Engineer: The target is an HpaII family restriction endonuclease from Sphingobacteriaceae, possibly a single domain of it: MYIFVTMLQGLKALYIVIRNGEAICFETNLRAFVRKFEEIEGESRNFDFFYRKFKRERLFKLTLSGKEYTFQKLL

The starting nanobody, numbered sequentially along its chain: EVQLVESGGGLVQPGGSLRLSCAASGRTDNILIYGWFRQAPGKGRELVASILGKRPQTYYPDSVEGRFTISRDNAKRMVYLQMNSLRAEDTAVYYCAALVLDSSFTPLDYWGQGTQVTVSS

The two are predicted to dock like this:
Amino acid sequence: MYIFVTMLQGLKALYIVIRNGEAICFETNLRAFVRKFEEIEGESRNFDFFYRKFKRERLFKLTLSGKEYTFQKLL
Amino acid sequence: EVQLVESGGGLVQPGGSLRLSCAASGRTDNILIYGWFRQAPGKGRELVASILGKRPQTYYPDSVEGRFTISRDNAKRMVYLQMNSLRAEDTAVYYCAALVLDSSFTPLDYWGQGTQVTVSS
Repeated sequence: MYIFVTMLQGLKALYIVIRNGEAICFETNLRAFVRKFEEIEGESRNFDFFYRKFKRERLFKLTLSGKEYTFQKLL
Repeated sequence: EVQLVESGGGLVQPGGSLRLSCAASGRTDNILIYGWFRQAPGKGRELVASILGKRPQTYYPDSVEGRFTISRDNAKRMVYLQMNSLRAEDTAVYYCAALVLDSSFTPLDYWGQGTQVTVSS
């Protein structure tokens, strides 16, 4: 089930954000992930928000400017 | 269901180039990430390139960055790996893979059969 994500050699994490069945971006580093998401969508929460959320949940939803996003940590 | 079929492997000299193709069929609109992986004899399978299913973002590990390029043509349902400046250590079976999420956001992966790339001096 998780072969694709667990076979990413040397990675400690894989972060992805999905909207309307489409992956918007992914990164292997949370700071880079938050930065890239903000660059693409123009709005985001800060790094500390995502850091605390991902310590508690591997999957969560967030609505930003009327758009619903699903965030996942796949590793 | 997604089916993936690789082609384009072969024997090439060091410094040479090769282009791999991956034909995707089935429910390809739900693919979140395509990837190319490789596995050398006696070693684990490793990622060498990935691309989002509908956006241009790519990823490459340091070992291949600058030499390999992943691309896709969604109209043709094709994913490609252009490999340049090939080295002996690039010798491996290369696999096309796709990541989707099911209705519960559980990751599911699909794999092709693999295509052999041999770089021989």

All structures and binding changes here are computed predictions, not lab measurements.

In Ser50Gly/Leu52Phe/Phe105Ile, CDR2's Ser50 originally grazes target Phe26, and Leu52 contacts target Ala23 and Phe26. CDR3's Phe105 meets target Leu59, Thr70 and Gln72. What happens to binding?

Analyst: It likely goes down. No reliable pose emerges, so contacts cannot explain why. The starting design remains the incumbent, the best so far, on which mutants are built.

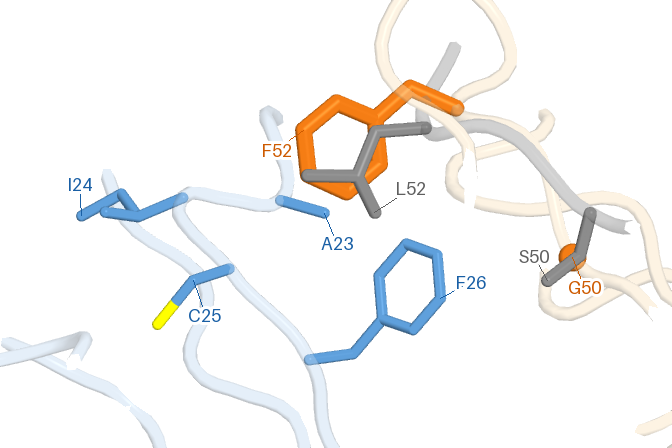
Leu52Phe and Ser50Gly near target Ala23 to Phe26, with old side chains gray, new ones orange and target residues blue. In every panel, a dashed line is a polar contact in that particular model; a bond that most other predictions lack is treated as absent in the text.

Engineer: In CDR3, Ser104 has no steady partner, Thr106 brushes target Tyr2, and Pro107 rests against it. Would Ser104Asn/Thr106Ile/Pro107Arg compromise the hold?

Analyst: Unlikely; it probably stays the same. Arg107 hydrogen-bonds to target Gln72 and meets Leu74, but framework contacts with target Phe4, Met7 and Leu8 are lost, perhaps cancelling that. The incumbent stays.

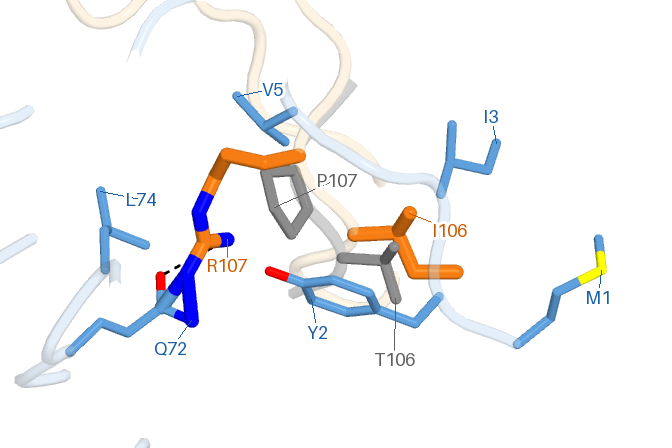
Pro107Arg and Thr106Ile near target Tyr2, Gln72 and Leu74.

Engineer: Say we engineer Ser50Phe/Leu101Met/Ser104Asn. Ser50 skims target Phe26, CDR3's Leu101 contacts target Ile18, and Ser104 is free. Gain, loss, or no real change?

Analyst: A large predicted gain, making this the incumbent. Phe50 packs against target Phe26, Met101 reaches target Gln72 as well as Ile18, and Asn104 brushes target Leu59. The larger hydrophobic side chains plausibly fill space better, though no mutation is isolated.

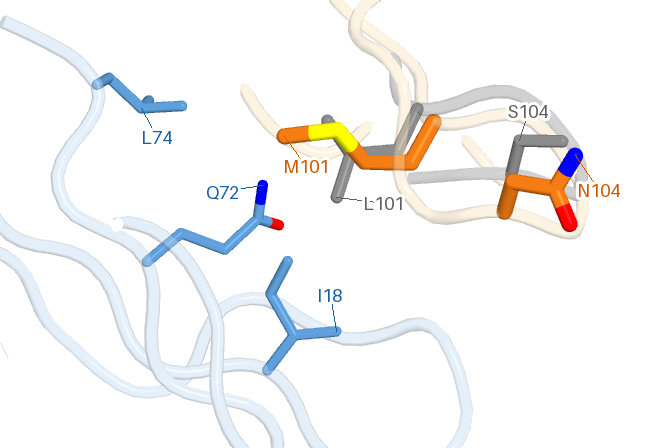
Leu101Met and Ser104Asn near target Ile18, Gln72 and Leu74.

Engineer: CDR1's Leu32 contacts target Ile18, Glu22 and Ala23. Phe105 meets target Ile18, Leu59, Thr70 and Gln72, while Thr106 and Pro107 lie against target Tyr2. How does Leu32Ala/Phe105Tyr/Thr106Ile/Pro107Arg bind?

Analyst: Binding likely goes up, and all four carry forward. The pose shifts: Ile106 meets target Ile16 and makes a backbone hydrogen bond to Gln72, Phe50 gains target Leu14, and Met101 gains target Gly21 and Glu22. Smaller Ala32 may permit this reseating.

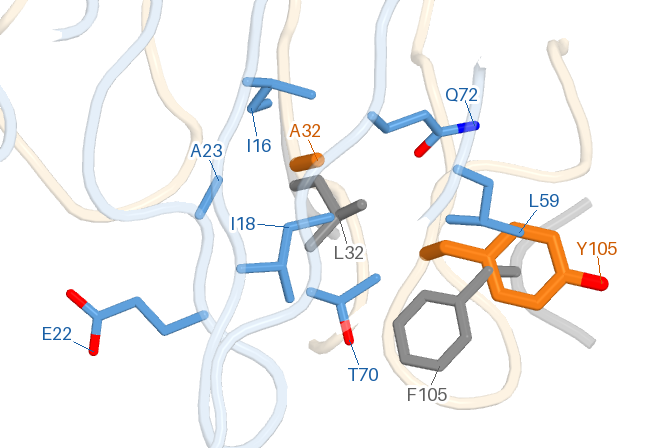
Phe105Tyr and Leu32Ala near target Ile18, Ala23, Leu59 and Gln72.

Engineer: In CDR3, Leu99 contacts target Phe4, and Asp109 target Ile3. Asn104 touches target Ile18 and hydrogen-bonds to Gly21's backbone. Would Leu99Ile/Asn104His/Asp109Glu loosen the grip?

Analyst: Yes, likely, so the incumbent stands. Ile99 and His104 find no steady partners, and Glu109 only grazes target Phe4. Even similar side chains seem to miss the required shape.

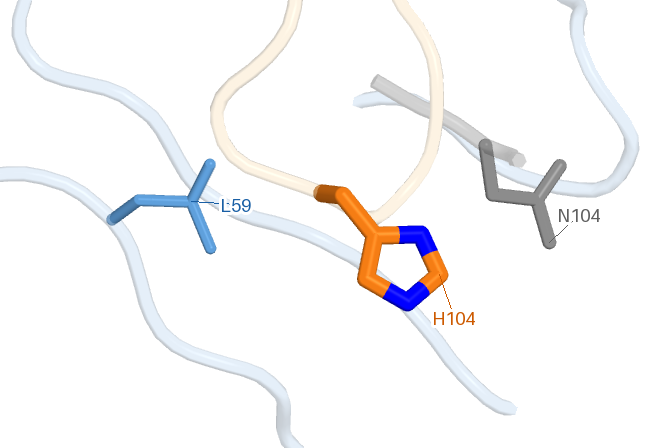
Asn104His near target Leu59, with the old binder overlaid on the new pose.

Engineer: Take Phe50Asn/Leu52Glu/Arg55Tyr, all in CDR2. Phe50 contacts target Leu14 and Phe26, Leu52 shares that Phe26, and Arg55 salt-bridges target Glu22 and touches Ile24. Gain, loss or neither?

Analyst: A large predicted loss, with no dependable pose. Putting polar groups against a hydrophobic patch while removing a salt bridge is a plausible cause.

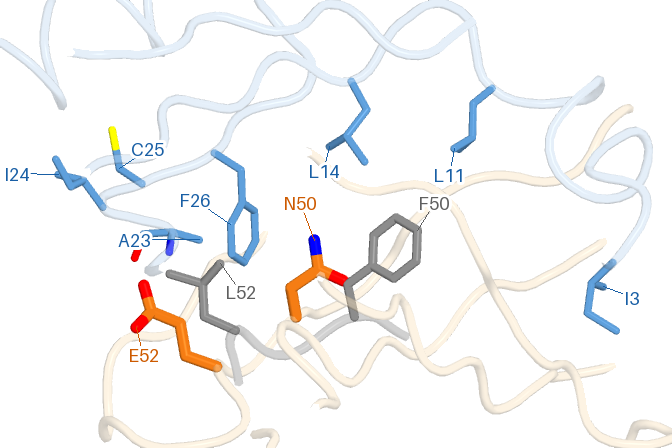
Leu52Glu and Phe50Asn near target Leu11, Leu14 and Phe26.

Engineer: Leu52 and CDR2's Tyr59 contact target Phe26, Tyr59 also Thr28. Arg55 pairs with target Glu22, and Asn104 with target Gly21's backbone. What happens with Leu52Phe/Arg55Ser/Tyr59Leu/Asn104Asp?

Analyst: Binding likely falls sharply. Phe52 spreads across target Ala23 to Phe26 and Leu59 keeps the tyrosine's partners, but Ser55 disengages and Asp104 loses the hydrogen bond. Extra packing apparently cannot replace those polar links.

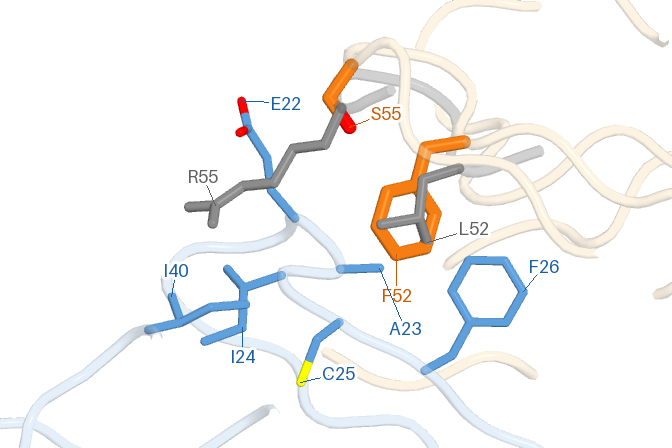
Leu52Phe and Arg55Ser near target Glu22 to Phe26.

Engineer: Ala32 skims target Ile16 and Ala23, Leu52 contacts target Phe26, and Arg107 brushes target Tyr2. Would Ala32Ser/Leu52Trp/Arg107Glu compromise the hold?

Analyst: Yes, likely severely. Tryptophan may be too bulky there, but without a trustworthy pose that is a guess. The incumbent is unchanged.

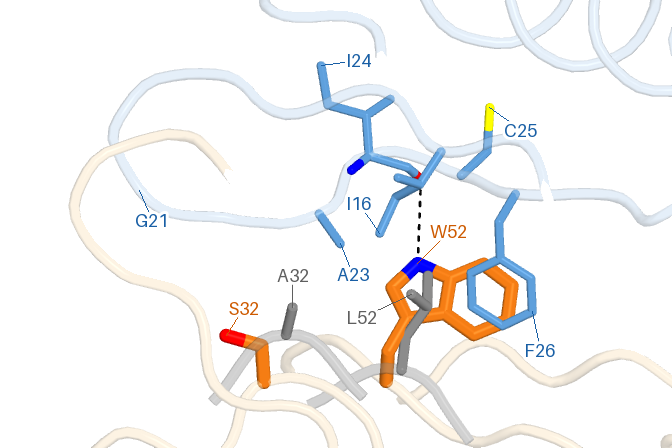
Leu52Trp and Ala32Ser near target Ile16, Ala23 and Phe26.

Engineer: Say we make Asp29Ser/Ser103Gln/Tyr105Phe/Leu108Ser. Tyr105 contacts target Leu59 and Gln72; CDR1's Asp29 and CDR3's Ser103 and Leu108 lack steady partners. Gain, loss or neither?

Analyst: A predicted gain, and a new incumbent. Phe105 keeps target Leu59, while Gln103 and Ser108 brush target Gly21 and Tyr2. The benefit may be indirect, through a better seated CDR3: Asn104 adds a hydrogen bond to target Asn20's backbone, Asp109 adds one to target Tyr2, and Ile106 packs against that tyrosine.

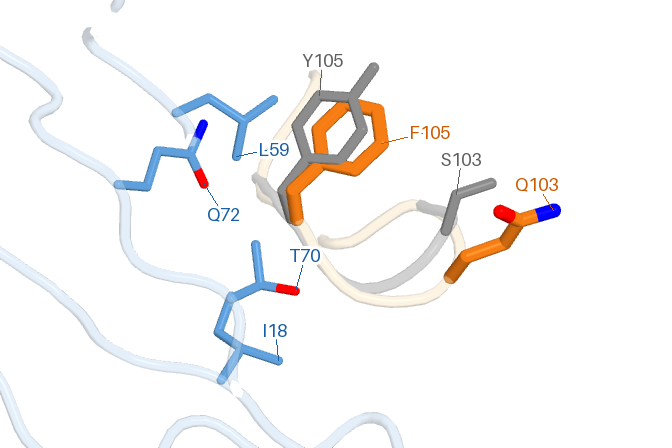
Tyr105Phe and Ser103Gln near target Ile18, Leu59 and Gln72.

Engineer: Ala32 grazes target Ile16 and Ala23. CDR2's Gln57 contacts target Cys25, Phe26 and Lys36, hydrogen-bonding to Phe26's backbone. Asp109 bonds to target Tyr2 and touches Phe4. How does Ala32Leu/Gln57Asp/Asp109Tyr fare?

Analyst: Binding likely drops steeply. Shorter Asp57 hardly reaches the target, and both hydrogen bonds disappear. Leu32 regains target Ile18 and Glu22 while Met101 loses them, suggesting competition for space.

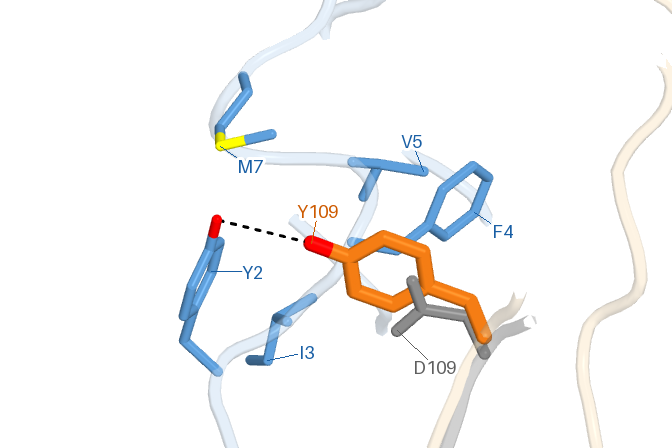
Asp109Tyr near target Tyr2 and Phe4.

Engineer: CDR1's Ile33 contacts target Ile16 and Phe26. Leu52 and Gln57 also engage that Phe26, and Arg55 target Glu22. Would Ile33Leu/Leu52Phe/Arg55His/Gln57Val weaken the hold?

Analyst: Yes, likely by a lot. The pose shifts, Leu33 loses target Ile16, and His55 and Val57 disengage. Binder Lys54 picks up a salt bridge to target Glu22, apparently too little compensation.

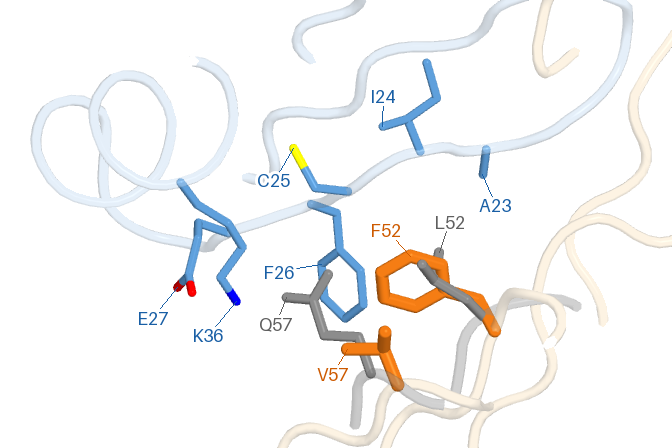
Leu52Phe and Gln57Val near target Cys25, Phe26 and Lys36.

Engineer: Consider Ile33Val/Leu99Ser/Phe105Pro. Ile33 sits against target Ile16 and Phe26, Leu99 against target Phe4, and Phe105 against target Leu59. Gain, loss or neither?

Analyst: A large predicted loss. Val33 moves to target Phe4, while Ser99 and Pro105 make only glancing contact. Shrinking three hydrophobic side chains probably leaves gaps; the pose shifts, and framework Arg45 loses its backbone bond to target Gln9.

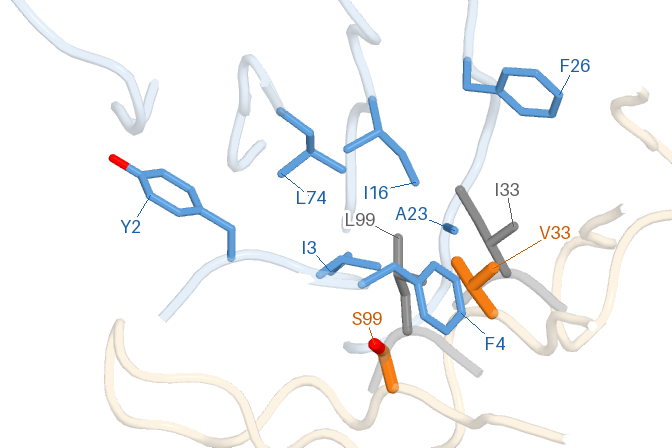
Ile33Val and Leu99Ser near target Phe4, Ile16 and Phe26.

Engineer: Phe50 contacts target Leu11, Leu14 and Phe26, Phe105 meets target Leu59, and Ser108 skims target Tyr2. What happens with Phe50Trp/Phe105Tyr/Ser108Asp?

Analyst: Binding likely goes far down. Trp50 loses target Leu11, Asp108 disengages, and Asn104 loses its bond to target Asn20. Tyr105 keeps target Leu59 and appeared in an earlier incumbent, so the other two seem likelier causes.

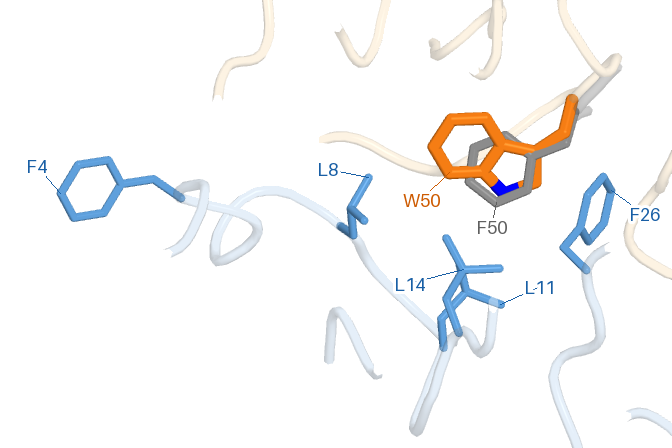
Phe50Trp near target Leu11, Leu14 and Phe26.

Engineer: Phe105 contacts target Leu59, and Ile106 target Tyr2, Ile16, Gln72 and Leu74. Arg107 brushes target Tyr2, and Asp109 hydrogen-bonds to it. Would Phe105Met/Ile106Leu/Arg107Ile/Asp109Trp compromise binding?

Analyst: Yes, likely. Met105 and Leu106 stay engaged, but Trp109 drops the hydrogen bond. It contacts target Phe4 while binder Phe37 and Leu99 lose that residue, perhaps crowded out. The incumbent holds.

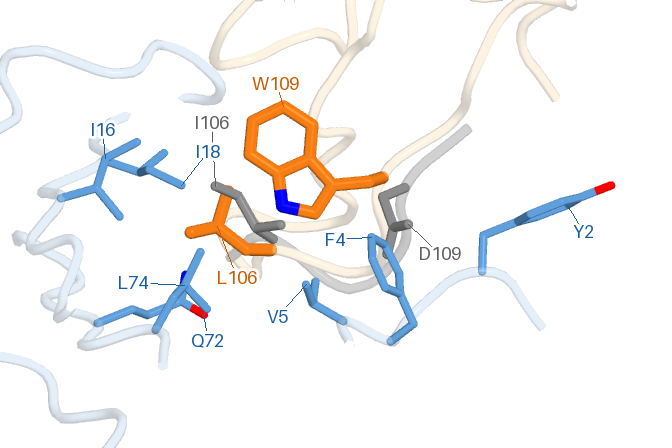
Ile106Leu and Asp109Trp near target Tyr2, Phe4, Ile16 and Leu74.

Engineer: Say we make Arg55Ala/Thr58Trp/Gln103Asn/Ser108Val. Arg55 engages target Glu22 and Ile24; Thr58, Gln103 and Ser108 merely graze target Phe26, Gly21 and Tyr2, respectively. Gain, loss or neither?

Analyst: A large predicted loss. Ala55 cannot form the salt bridge, Trp58 adds no real packing, and Asn103 and Val108 disengage. The missing charge pair is the leading suspect, though CDR3 contacts also thin.

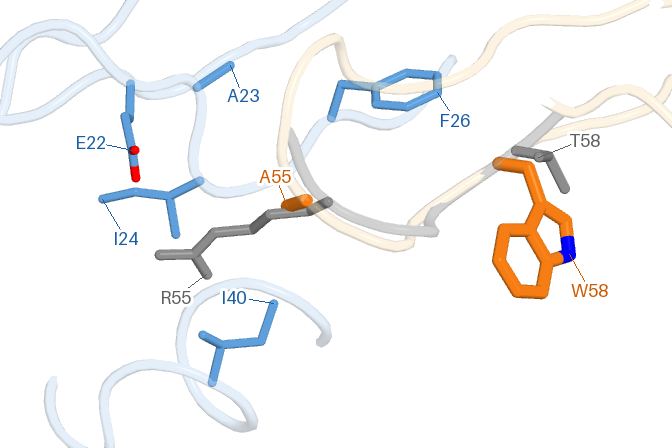
Arg55Ala and Thr58Trp near target Glu22, Ile24 and Phe26.

Engineer: Leu52 contacts target Phe26, Arg55 target Glu22 and Ile24, and Phe105 target Leu59, while Ser108 brushes target Tyr2. What does Leu52His/Arg55Pro/Phe105Tyr/Ser108Thr do to binding?

Analyst: It likely falls a long way. His52 hydrogen-bonds to target Ala23's backbone and Tyr105 adds target Gln72, but Pro55 contacts nothing steadily. Again, new contacts seem unable to offset losing the arginine.

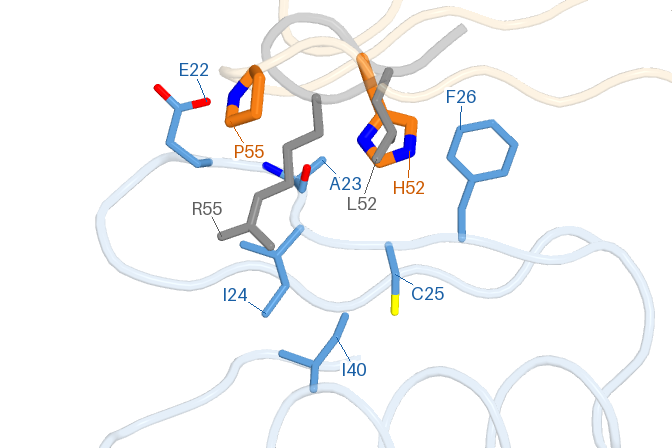
Leu52His and Arg55Pro near target Glu22 to Phe26.

Engineer: Phe50 contacts target Leu11, Leu14 and Phe26, and Met101 target Ile18, Gly21 and Glu22. Asn104 bonds to the target backbone at Asn20 and Gly21; Ser108 skims target Tyr2. Would Phe50Ser/Met101Leu/Asn104Ser/Ser108Thr loosen the hold?

Analyst: Yes, likely. Ser50 keeps only target Phe26, Leu101 loses target Glu22, and Ser104 makes neither hydrogen bond. These three restore starting residues, supporting their replacements' joint value, though Thr108 could contribute.

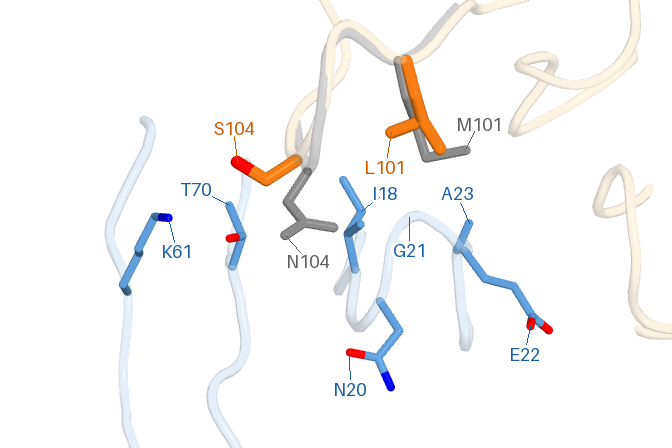
Met101Leu and Asn104Ser near target Ile18, Asn20, Gly21 and Glu22.

Engineer: Take Leu52Arg/Leu99Met/Met101His/Gln103Thr. Leu52, Leu99 and Met101 lie against target Phe26, Phe4 and Ile18, respectively, and Gln103 grazes target Gly21. Gain, loss or neither?

Analyst: A large predicted loss, with no credible pose to inspect. Arginine and histidine may be too polar for these hydrophobic partners.

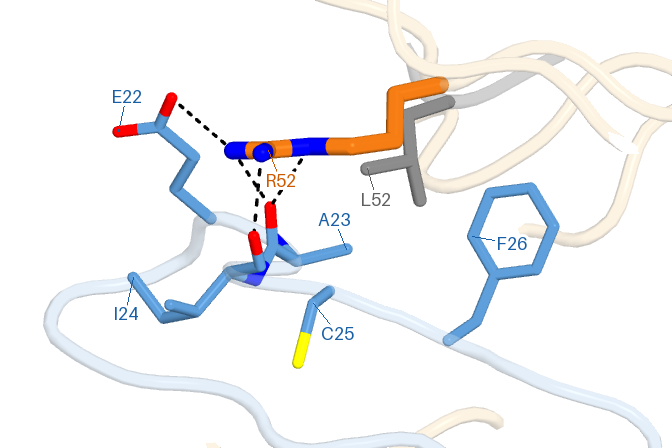
Leu52Arg near target Glu22 to Phe26.

Engineer: CDR2's Gly53 has no steady partner, Met101 spans target Ile18, Gly21 and Glu22, and Ser108 brushes target Tyr2. What happens with Gly53Ala/Met101Trp/Ser108Thr?

Analyst: Binding likely drops sharply. Trp101 hydrogen-bonds to target Gly21's backbone but loses Ile18 and Glu22, and Asn104 loses target Ile18 and Asn20. The rigid ring may fit worse than flexible methionine, though Ala53 and Thr108 could also matter despite making no steady contact.

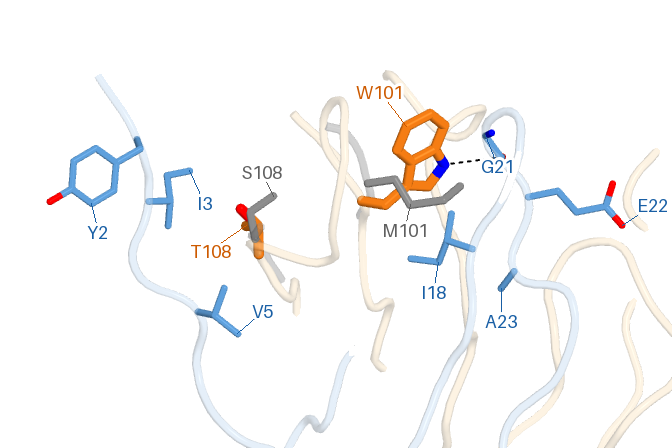
Met101Trp and Ser108Thr near target Tyr2, Ile18, Gly21 and Glu22.

Engineer: Which design comes out best overall?

Analyst: The incumbent from Asp29Ser/Ser103Gln/Tyr105Phe/Leu108Ser, which also carries Leu32Ala, Ser50Phe, Leu101Met, Ser104Asn, Thr106Ile and Pro107Arg. It has a confidently modelled interface and is predicted to bind far better than the start: EVQLVESGGGLVQPGGSLRLSCAASGRTSNIAIYGWFRQAPGKGRELVAFILGKRPQTYYPDSVEGRFTISRDNAKRMVYLQMNSLRAEDTAVYYCAALVMDQNFIRSDYWGQGTQVTVSS

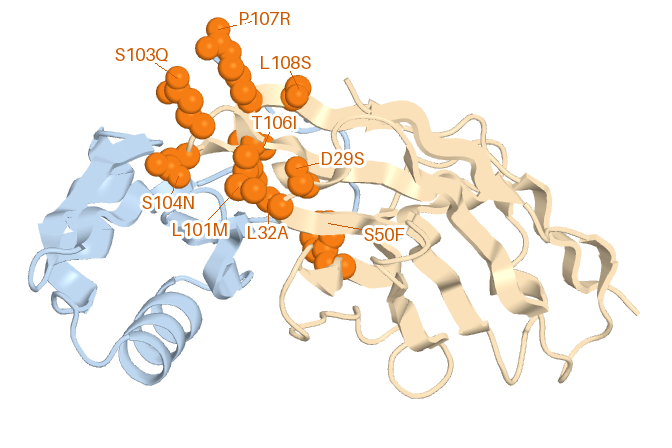
The final complex, with the target pale blue, the binder pale orange and side chains that differ from the start as orange spheres.

Engineer: What does this target want from a binder?

Analyst: The predictions favor close-fitting hydrophobic side chains secured by a few polar links, though mutations come in groups, so individual roles are inferred. Binder Ile33, Phe50, Leu52 and Tyr59 surround target Phe26, with Phe50 extending to target Leu11 and Leu14. Binder Leu99, Phe37 and Trp111 cover target Phe4. In CDR3, the favored arrangement puts flexible Met101 on target Ile18, an aromatic at 105 on target Leu59, and Ile106 against target Tyr2, Ile16 and Leu74, with a small residue at CDR1 position 32 leaving room.

The polar links to keep are binder Arg55 to target Glu22, Gln57 to target Phe26's backbone, Asn104 to the target backbone at Asn20 and Gly21, and Asp109 to target Tyr2. Every mutant replacing Leu52 or Arg55 is predicted to bind worse. The predictions also argue against tryptophan at binder positions 50, 101 and 109, against shrinking or charging the hydrophobic core, and against trading those polar links for extra packing.